# A helical minibinder against an EthD domain

An arginine stands out at this site, its long side chain offering a binder both a positive charge to pair with and a carbon stem to lean on. It belongs to an EthD domain-containing protein from Mycolicibacterium, and the sequence here may be just one domain of that protein. The binder has 70 residues and meets it with two helices. All structures here come from models, and every effect on binding is predicted from those modelled interfaces rather than measured.

Target sequence: MFIRKRPELSREAFIEYYETRHIQLIGRLVGGRPKVYRRHYAIGDDALVRRLAVARGDQVVADVAAVTELTFERYDEVEAMVDRMLTAGVLQQVLDDEARFIAPGGISWLMAAPD

Starting binder: HHRSEEDSREIEELEAQLRELDRRIIELARQLKNSSSPEERREISDELDAVMAAFVRVADRLERAQARAQ

Structure prediction before any mutation:
């Protein structure tokens, strides 16, 4: 998951809310036992990365505040997590919490090959 | 003519409110991490919920104010 914070929310407040409240909410509502549930918080506007990208004609990802890694041992565990997330009462509560600290449309999802 | 000055003043006020709410979020989150009492944790959590709700309302007002200033 690639996550864009609300622009007015500081990096510190975003990290603190994610680590203290949001991950606890996800654990209660969605459940599951992922092998990895790790947040990687971006260092915004890094001058070295910008210089490299400009010299190469590449783009810099400047608006991502976190990359969240969620890994399960088995594919059926991913299916179960998705099914639980998409339960109407669960989904709405998750979306409501995300709206507090994540920008509208601010989550981009990527599936990687599991083992 | 002076409308853009009024819009700028409103935007500055809303931004100041967001900075104060941001500071409170950080403080409440730290208090929650350091609390072991179930009752104290619930009280801190309820206040954090209220502060987050206020942040969202002010952020939405700021977005609308910025749109009007365009």

That arginine is the target's Arg100. The site also includes a loop from Arg6 to Ser10 and a helix bearing Glu12, Ala13, Glu16, Tyr17, Thr20 and Arg21. Mutations are always in the binder, and each mutant is built on, and compared with, the best design so far.

## The edges of the site

The first mutant is Lys33Ala + Val56Thr. Lys33, in helix 1, forms a salt bridge with target Glu16 and rests on Thr20, while Val56, in helix 2, lies against target Arg6 and Arg100. The result is a large predicted loss, with no reliable bound structure. Removing a charge pair or adding a hydroxyl against the arginine stems could be responsible.

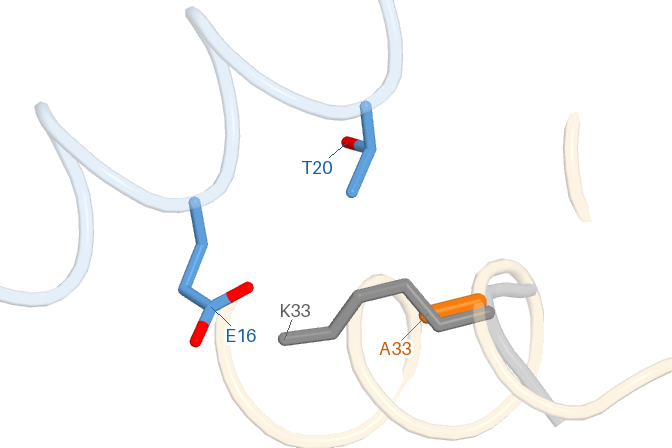
Lys33Ala overlaid on the earlier pose near target Glu16 and Thr20, with the old side chain gray, the new one orange and target residues blue. The close-ups each come from a single predicted structure, whose polar contacts are dashed; a bond that most other predictions lack is treated as absent in the text.

Leu18Gln + Asp22Pro + Leu32Met + Phe55Asn follows. Leu18 touches target Glu8, Asp22 hydrogen-bonds to Ser10 and its backbone, Leu32 grazes Thr20 and Arg21, and Phe55 covers Glu8 and Leu9. The set is predicted to impair binding severely, and its placement is uncertain. Proline cannot replace those hydrogen bonds and tends to break helices, though it is only one suspect.

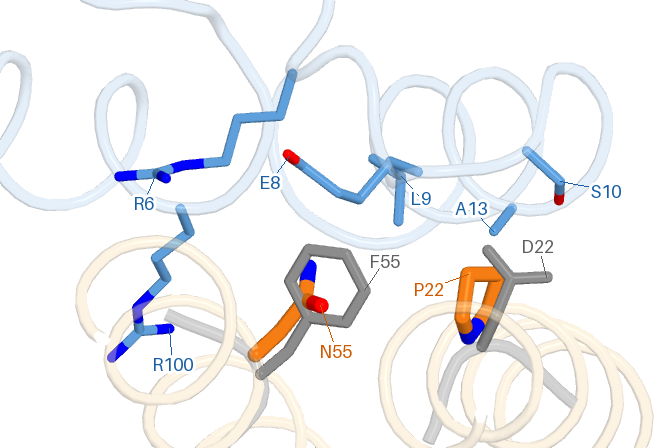
Asp22Pro and Phe55Asn superimposed on the earlier pose around target Glu8, Leu9 and Ser10.

## Salt bridges on both helices

In Arg30His + Asp49Glu, both original residues form salt bridges: Arg30 with target Glu12, and Asp49 with target Arg21 and Arg100. A predicted loss follows. His30 hydrogen-bonds to Glu16 instead, and Glu49 keeps Arg21 but loses Arg100, while binder Ser45 gains a hydrogen bond to Arg21. Glutamate's extra carbon may position its charge poorly for serving both arginines.

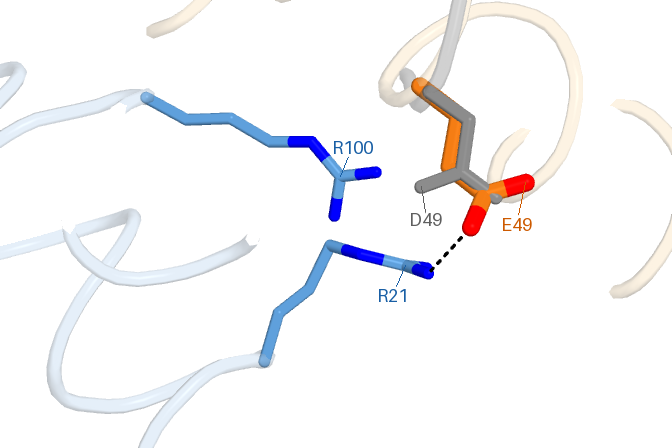
Asp49Glu beside target Arg21 and Arg100.

Arg30His + Leu32Val again changes the partner of target Glu12, along with the leucine that skims Thr20 and Arg21. Predicted binding is essentially unchanged. His30 has no lasting contact, and Val32 rests on Thr20. The Glu12 bridge thus looks dispensable, unless valine compensates, which points toward Asp49Glu as the costlier change in the previous mutant.

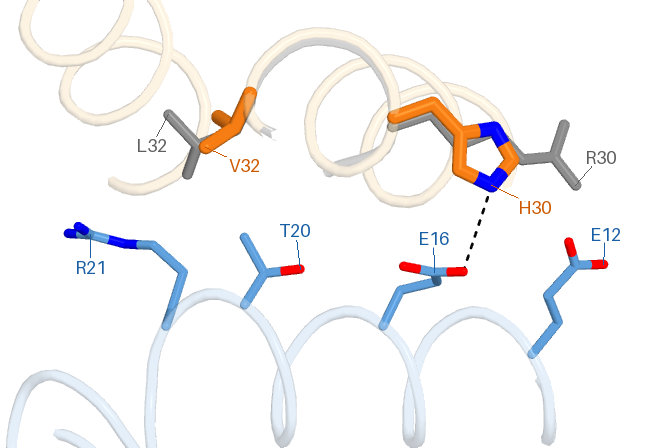
Arg30His and Leu32Val with target Glu12, Glu16, Thr20 and Arg21.

Next is Ile25Leu + Ile26Met + Asp49Asn + Phe55Leu. Both isoleucines sit on target Ala13, with Ile26 also reaching Glu12; Asp49 links Arg21 and Arg100, and Phe55 lies over the loop. Predicted binding falls sharply, and no trustworthy complex emerges. Asparagine keeps aspartate's shape without its charge, a plausible cost between two arginines, but the hydrophobic swaps may contribute too.

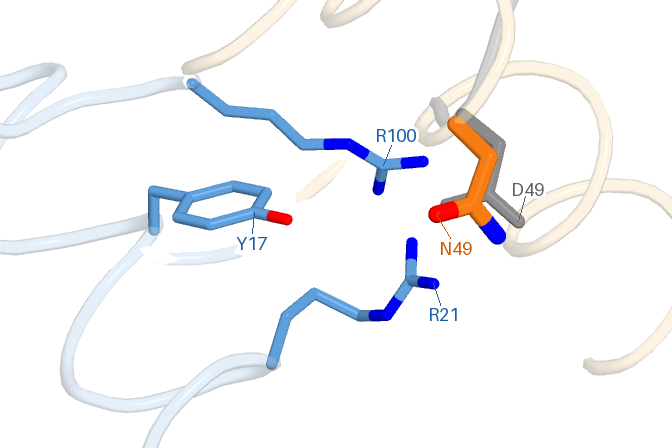
Asp49Asn laid onto the earlier pose near target Tyr17, Arg21 and Arg100.

## Packing along the target's helix and loop

Ala29Thr + Ala59Ser adds a hydroxyl to each helix. Ala29 touches target Glu16 and Thr20, and Ala59 only brushes Arg6 and Glu8. The pair is predicted to improve binding and becomes the best design so far. Thr29 rests on Glu16, and Ser59 makes slight contact with Arg6. Small polar groups may suit these charged surroundings, but the contacts do not explain the gain or apportion it.

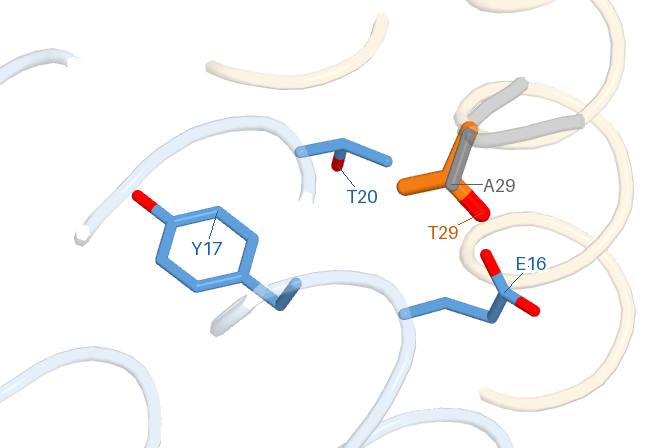
Ala29Thr near target Glu16, Tyr17 and Thr20.

On this new background comes Arg30Lys + Phe55Leu. Arg30 pairs with target Glu12, and Phe55 now spans Arg6, Glu8 and Leu9. The outcome is a predicted loss. Lys30 finds no stable partner, and Leu55 no longer reaches Arg6. Binder Ser59 gains contact with Glu8, but Val56 leaves Arg100, Asp60 loses its bridge to Arg6, and Leu62 leaves Glu8. Since Arg30 appeared replaceable earlier, the missing ring is the likelier cause, perhaps because it helps seat helix 2.

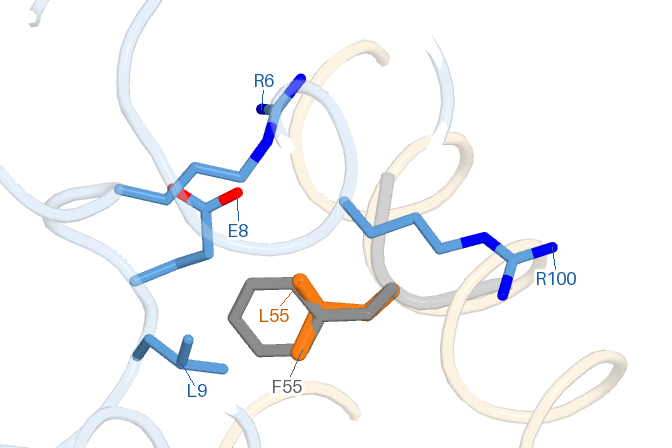
Phe55Leu with target Arg6, Glu8, Leu9 and Arg100.

Leu18Arg + Ile25Met + Asp49Gln + Met52Ile alters the contacts with target Glu8, Ala13, the Arg21 and Arg100 pair, and Tyr17, respectively; Met52 also lies along Arg100. These changes are predicted to impair binding greatly, leaving the binder without a dependable position. Glutamine removes the negative charge, and branched isoleucine may fit poorly where flexible methionine lay, though neither is tested alone.

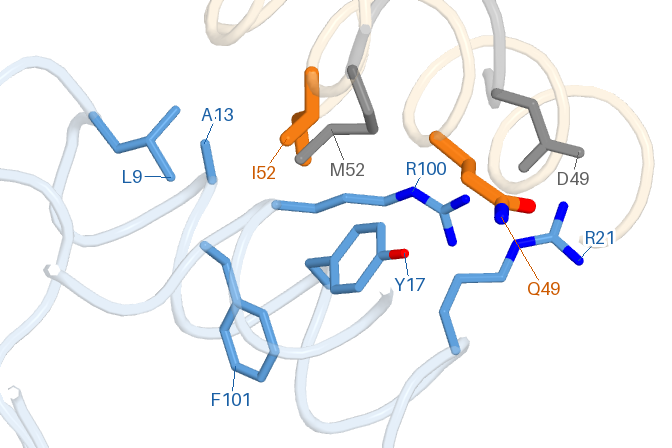
Met52Ile and Asp49Gln overlaid on the earlier pose near target Tyr17, Arg21 and Arg100.

In Leu18Phe + Asp22Glu + Val56Tyr + Leu62Ile, the leucines both touch target Glu8, Asp22 holds Ser10, and Val56 meets Arg6 and Arg100. The predicted loss is large, and the models yield no convincing complex. Tyrosine may crowd the arginines, and a longer acid may overshoot Ser10.

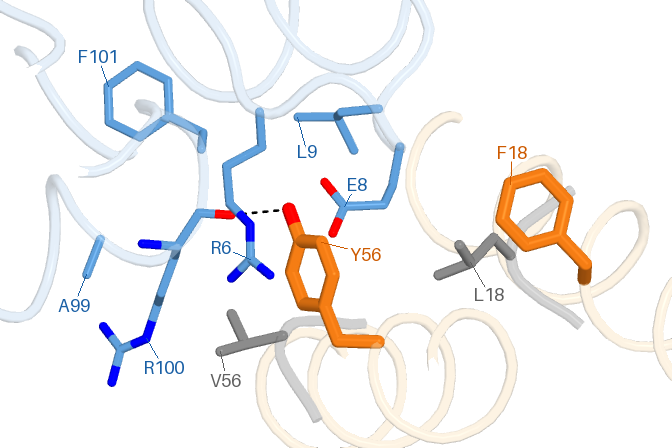
Val56Tyr and Leu18Phe placed on the earlier pose near target Arg6, Glu8 and Arg100.

Ile26Val + Thr29Ile + Phe55Ile + Leu62His also spans both helices. Ile26 covers target Glu12 and Ala13, Thr29 meets Glu16, Phe55 lies across Arg6, Glu8 and Leu9, and Leu62 touches Glu8. Binding is predicted to suffer badly, with no credible pose. Losing the aromatic ring may again matter, but the other mutations cannot be cleared.

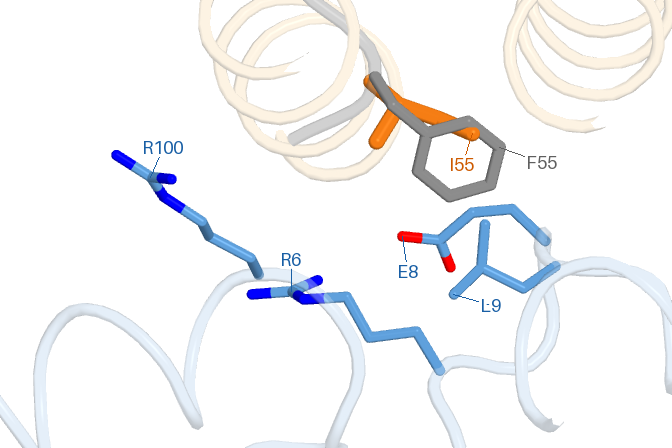
Phe55Ile superimposed on the earlier pose beside target Arg6, Glu8 and Leu9.

## Around target Ala13, Tyr17 and Leu9

Ile25Leu + Leu48Phe + Met52Gln + Leu62Lys replaces four hydrophobic residues. Ile25 sits on target Ala13, Leu48 on Tyr17 and Arg21, Met52 on Tyr17 and Arg100, and Leu62 on Glu8. Together they bring a large predicted loss.

Leu25 keeps Ala13, and Phe48 shifts to Glu16 and Tyr17. Gln52 stays on Tyr17 and hydrogen-bonds to the Arg100 backbone, while Lys62 pairs with Glu8. Despite these and other new contacts, binder Lys33 and Asp49 lose their bridges to Glu16 and Arg100, and Ile26 slips from Ala13 toward Ser10. The new polar bonds apparently cannot pay for a disturbed fit across the site.

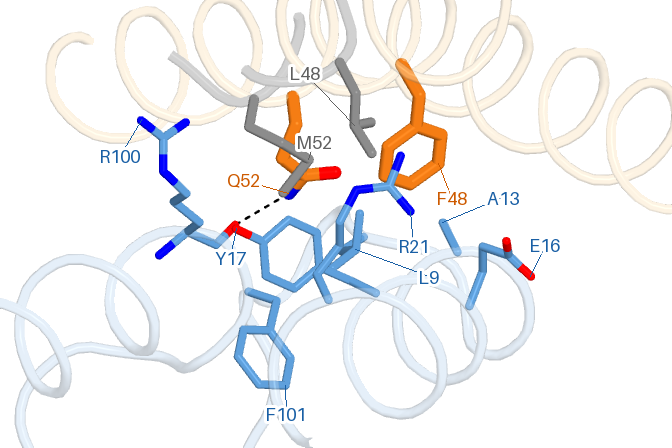
Met52Gln and Leu48Phe around target Glu16, Tyr17, Arg21 and Arg100.

With Ile26Leu + Phe55His, the affected contacts are target Glu12 and Ala13 for Ile26, and Arg6, Glu8 and Leu9 for Phe55. The pair is predicted to impair binding. Yet Leu26 keeps its partners and adds Glu16, His55 stays on Glu8 and Leu9 while hydrogen-bonding to Arg6, and binder Ser59 reaches Glu8. The contacts offer no clear explanation, although a smaller, more polar ring may cover Leu9 less well.

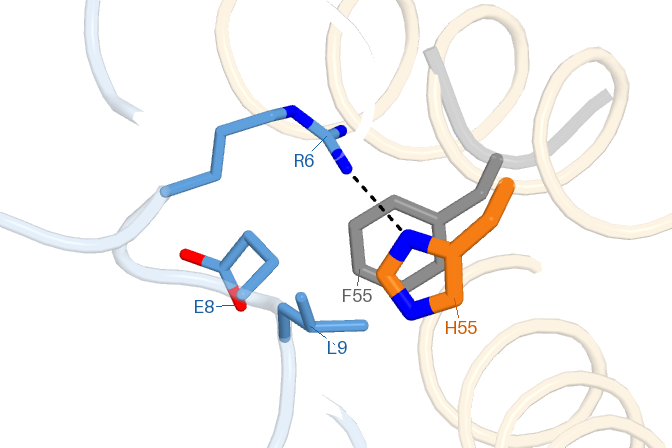
Phe55His against target Arg6, Glu8 and Leu9.

Ile25Trp + Leu62Met changes the residues resting on target Ala13 and Glu8, respectively. A steep predicted loss results, and the binding arrangement is unresolved. Alanine's small side chain lets a helix approach closely, so tryptophan may simply lack room, though methionine's share is unknown.

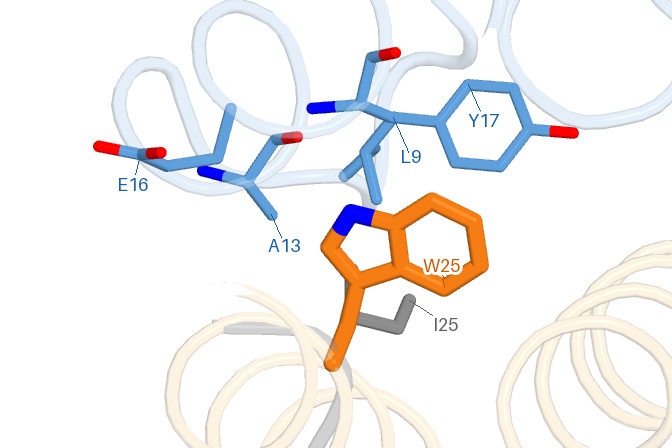
Ile25Trp laid onto the earlier pose near target Leu9, Ala13, Glu16 and Tyr17.

## Helix 2 and the target's arginines

Ala53Asn + Val56Ala + Leu62Tyr + Glu63Gln lies wholly in helix 2. Ala53 and Glu63 have no persistent target contact, Val56 touches Arg6 and Arg100, and Leu62 touches Glu8. This is a predicted gain, and all four mutations are carried forward.

Asn53 hydrogen-bonds to target Arg100 and Gln63 to Glu8. Tyr62 lies against Glu8, while Ala56 only skims Arg6, Ala99 and Arg100. Binder Ser45 and Ser59 gain hydrogen bonds to Arg21 and Arg6, and Asp49 adds packing against Arg100. A smaller residue at 56 may let the helix settle, and Gln63 removes a possible repulsion from Glu8, but the credit belongs to the set.

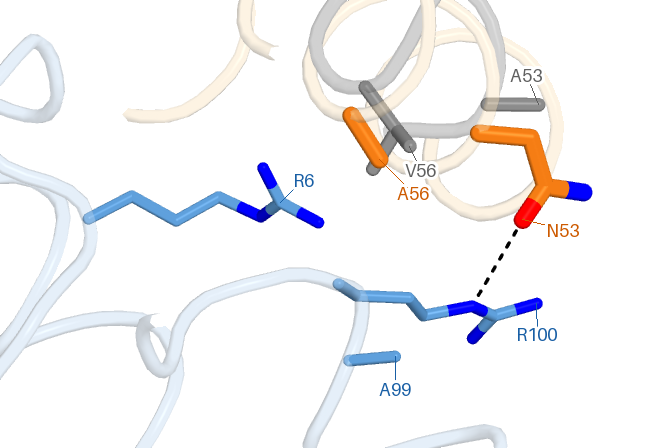
Val56Ala and Ala53Asn beside target Arg6, Ala99 and Arg100.

Lys33Asn + Leu48Phe is built on that design. Lys33 pairs with target Glu16 and touches Thr20, and Leu48 lies on Tyr17 and Arg21. The mutant is predicted to impair binding. Asn33 makes no consistent contact, whereas Phe48 keeps both of leucine's partners. The lost salt bridge is the simpler explanation, consistent with the Lys33Ala mutant, although a cost from phenylalanine remains possible.

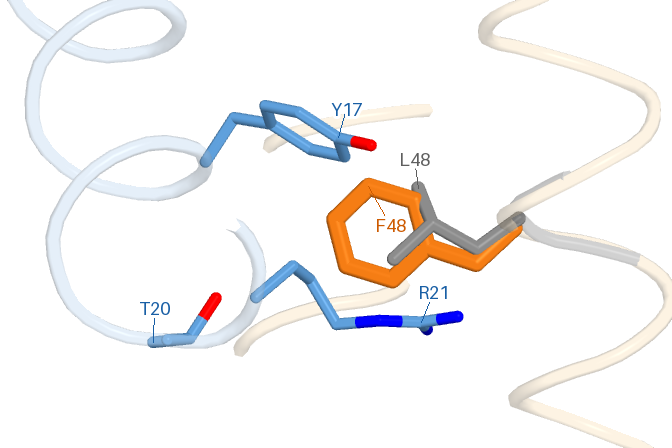
Leu48Phe with target Tyr17, Thr20 and Arg21.

Leu18His + Met52Trp + Asn53Trp + Ala56Trp replaces the leucine on target Glu8 and the cluster around Arg100, where Met52 packs, Asn53 hydrogen-bonds and Ala56 makes light contact. The predicted loss is severe, and no bound structure can be trusted. Three tryptophans on neighbouring helical turns probably demand more space than this surface offers.

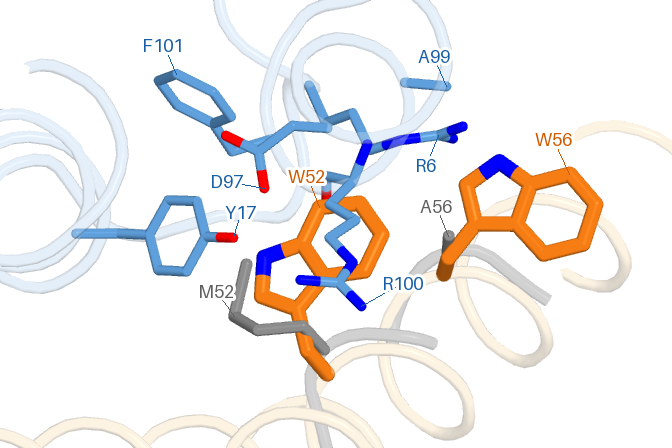
Met52Trp and Ala56Trp overlaid on the earlier pose near target Arg6, Tyr17 and Arg100.

In Leu48Gln + Asp49Glu + Phe55Met + Ala56Lys, Leu48 starts on target Tyr17 and Arg21, Asp49 bridges Arg21 and Arg100, Phe55 covers the loop, and Ala56 sits near Arg6 and Arg100. The combination is predicted to impair binding drastically, with no settled pose. Lysine would put a positive charge between two arginines, and the changes at 49 and 55 echo earlier predicted losses.

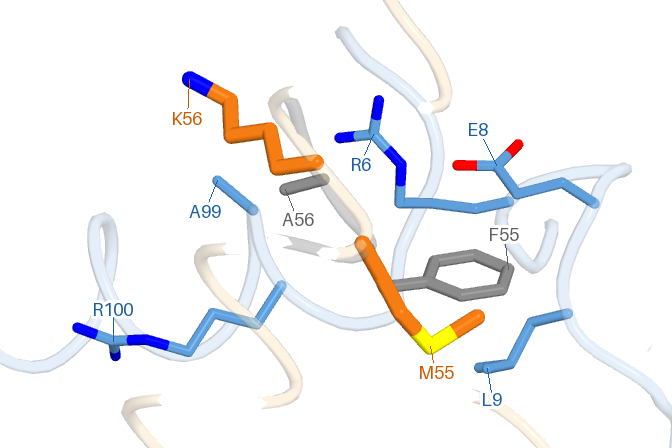
Phe55Met and Ala56Lys placed on the earlier pose near target Arg6, Glu8, Leu9 and Arg100.

## What the site asks of a binder

The best design overall carries Ala29Thr + Ala53Asn + Val56Ala + Ala59Ser + Leu62Tyr + Glu63Gln. Its interface is modelled with confidence, and it is predicted to bind far better than the start.

Final binder: HHRSEEDSREIEELEAQLRELDRRIIELTRQLKNSSSPEERREISDELDAVMNAFARVSDRYQRAQARAQ

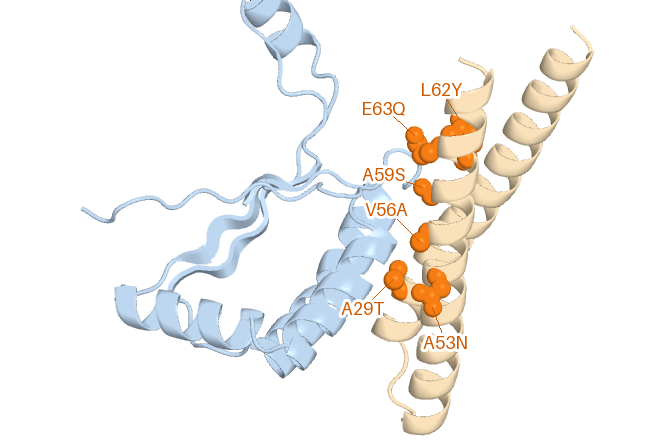
The final complex, with the target pale blue, the binder pale orange and side chains that differ from the start as orange spheres.

Because every mutant combines changes, preferences at single positions remain inferences. On helix 2, the predictions favor a short acid, Asp49, between target Arg21 and Arg100, with hydrophobic Leu48 and Met52 on Tyr17. They favor Phe55 across the loop, since every mutant replacing it gives a predicted loss. Around these, the favored design has a small Ala56, neutral hydrogen-bonding side chains at 45, 53, 59 and 63, Asp60 paired with target Arg6, and Tyr62 against Glu8.

On helix 1, the predictions favor keeping Leu18 on target Glu8, Asp22 on Ser10, Ile25 and Ile26 over Ala13, and Thr29 and Lys33 at Glu16. Position 30 appears more forgiving. They weigh against lengthening or neutralizing Asp49, shortening Lys33, placing bulky rings at 25, 52 or 56, and bringing positive charge between the target's arginines.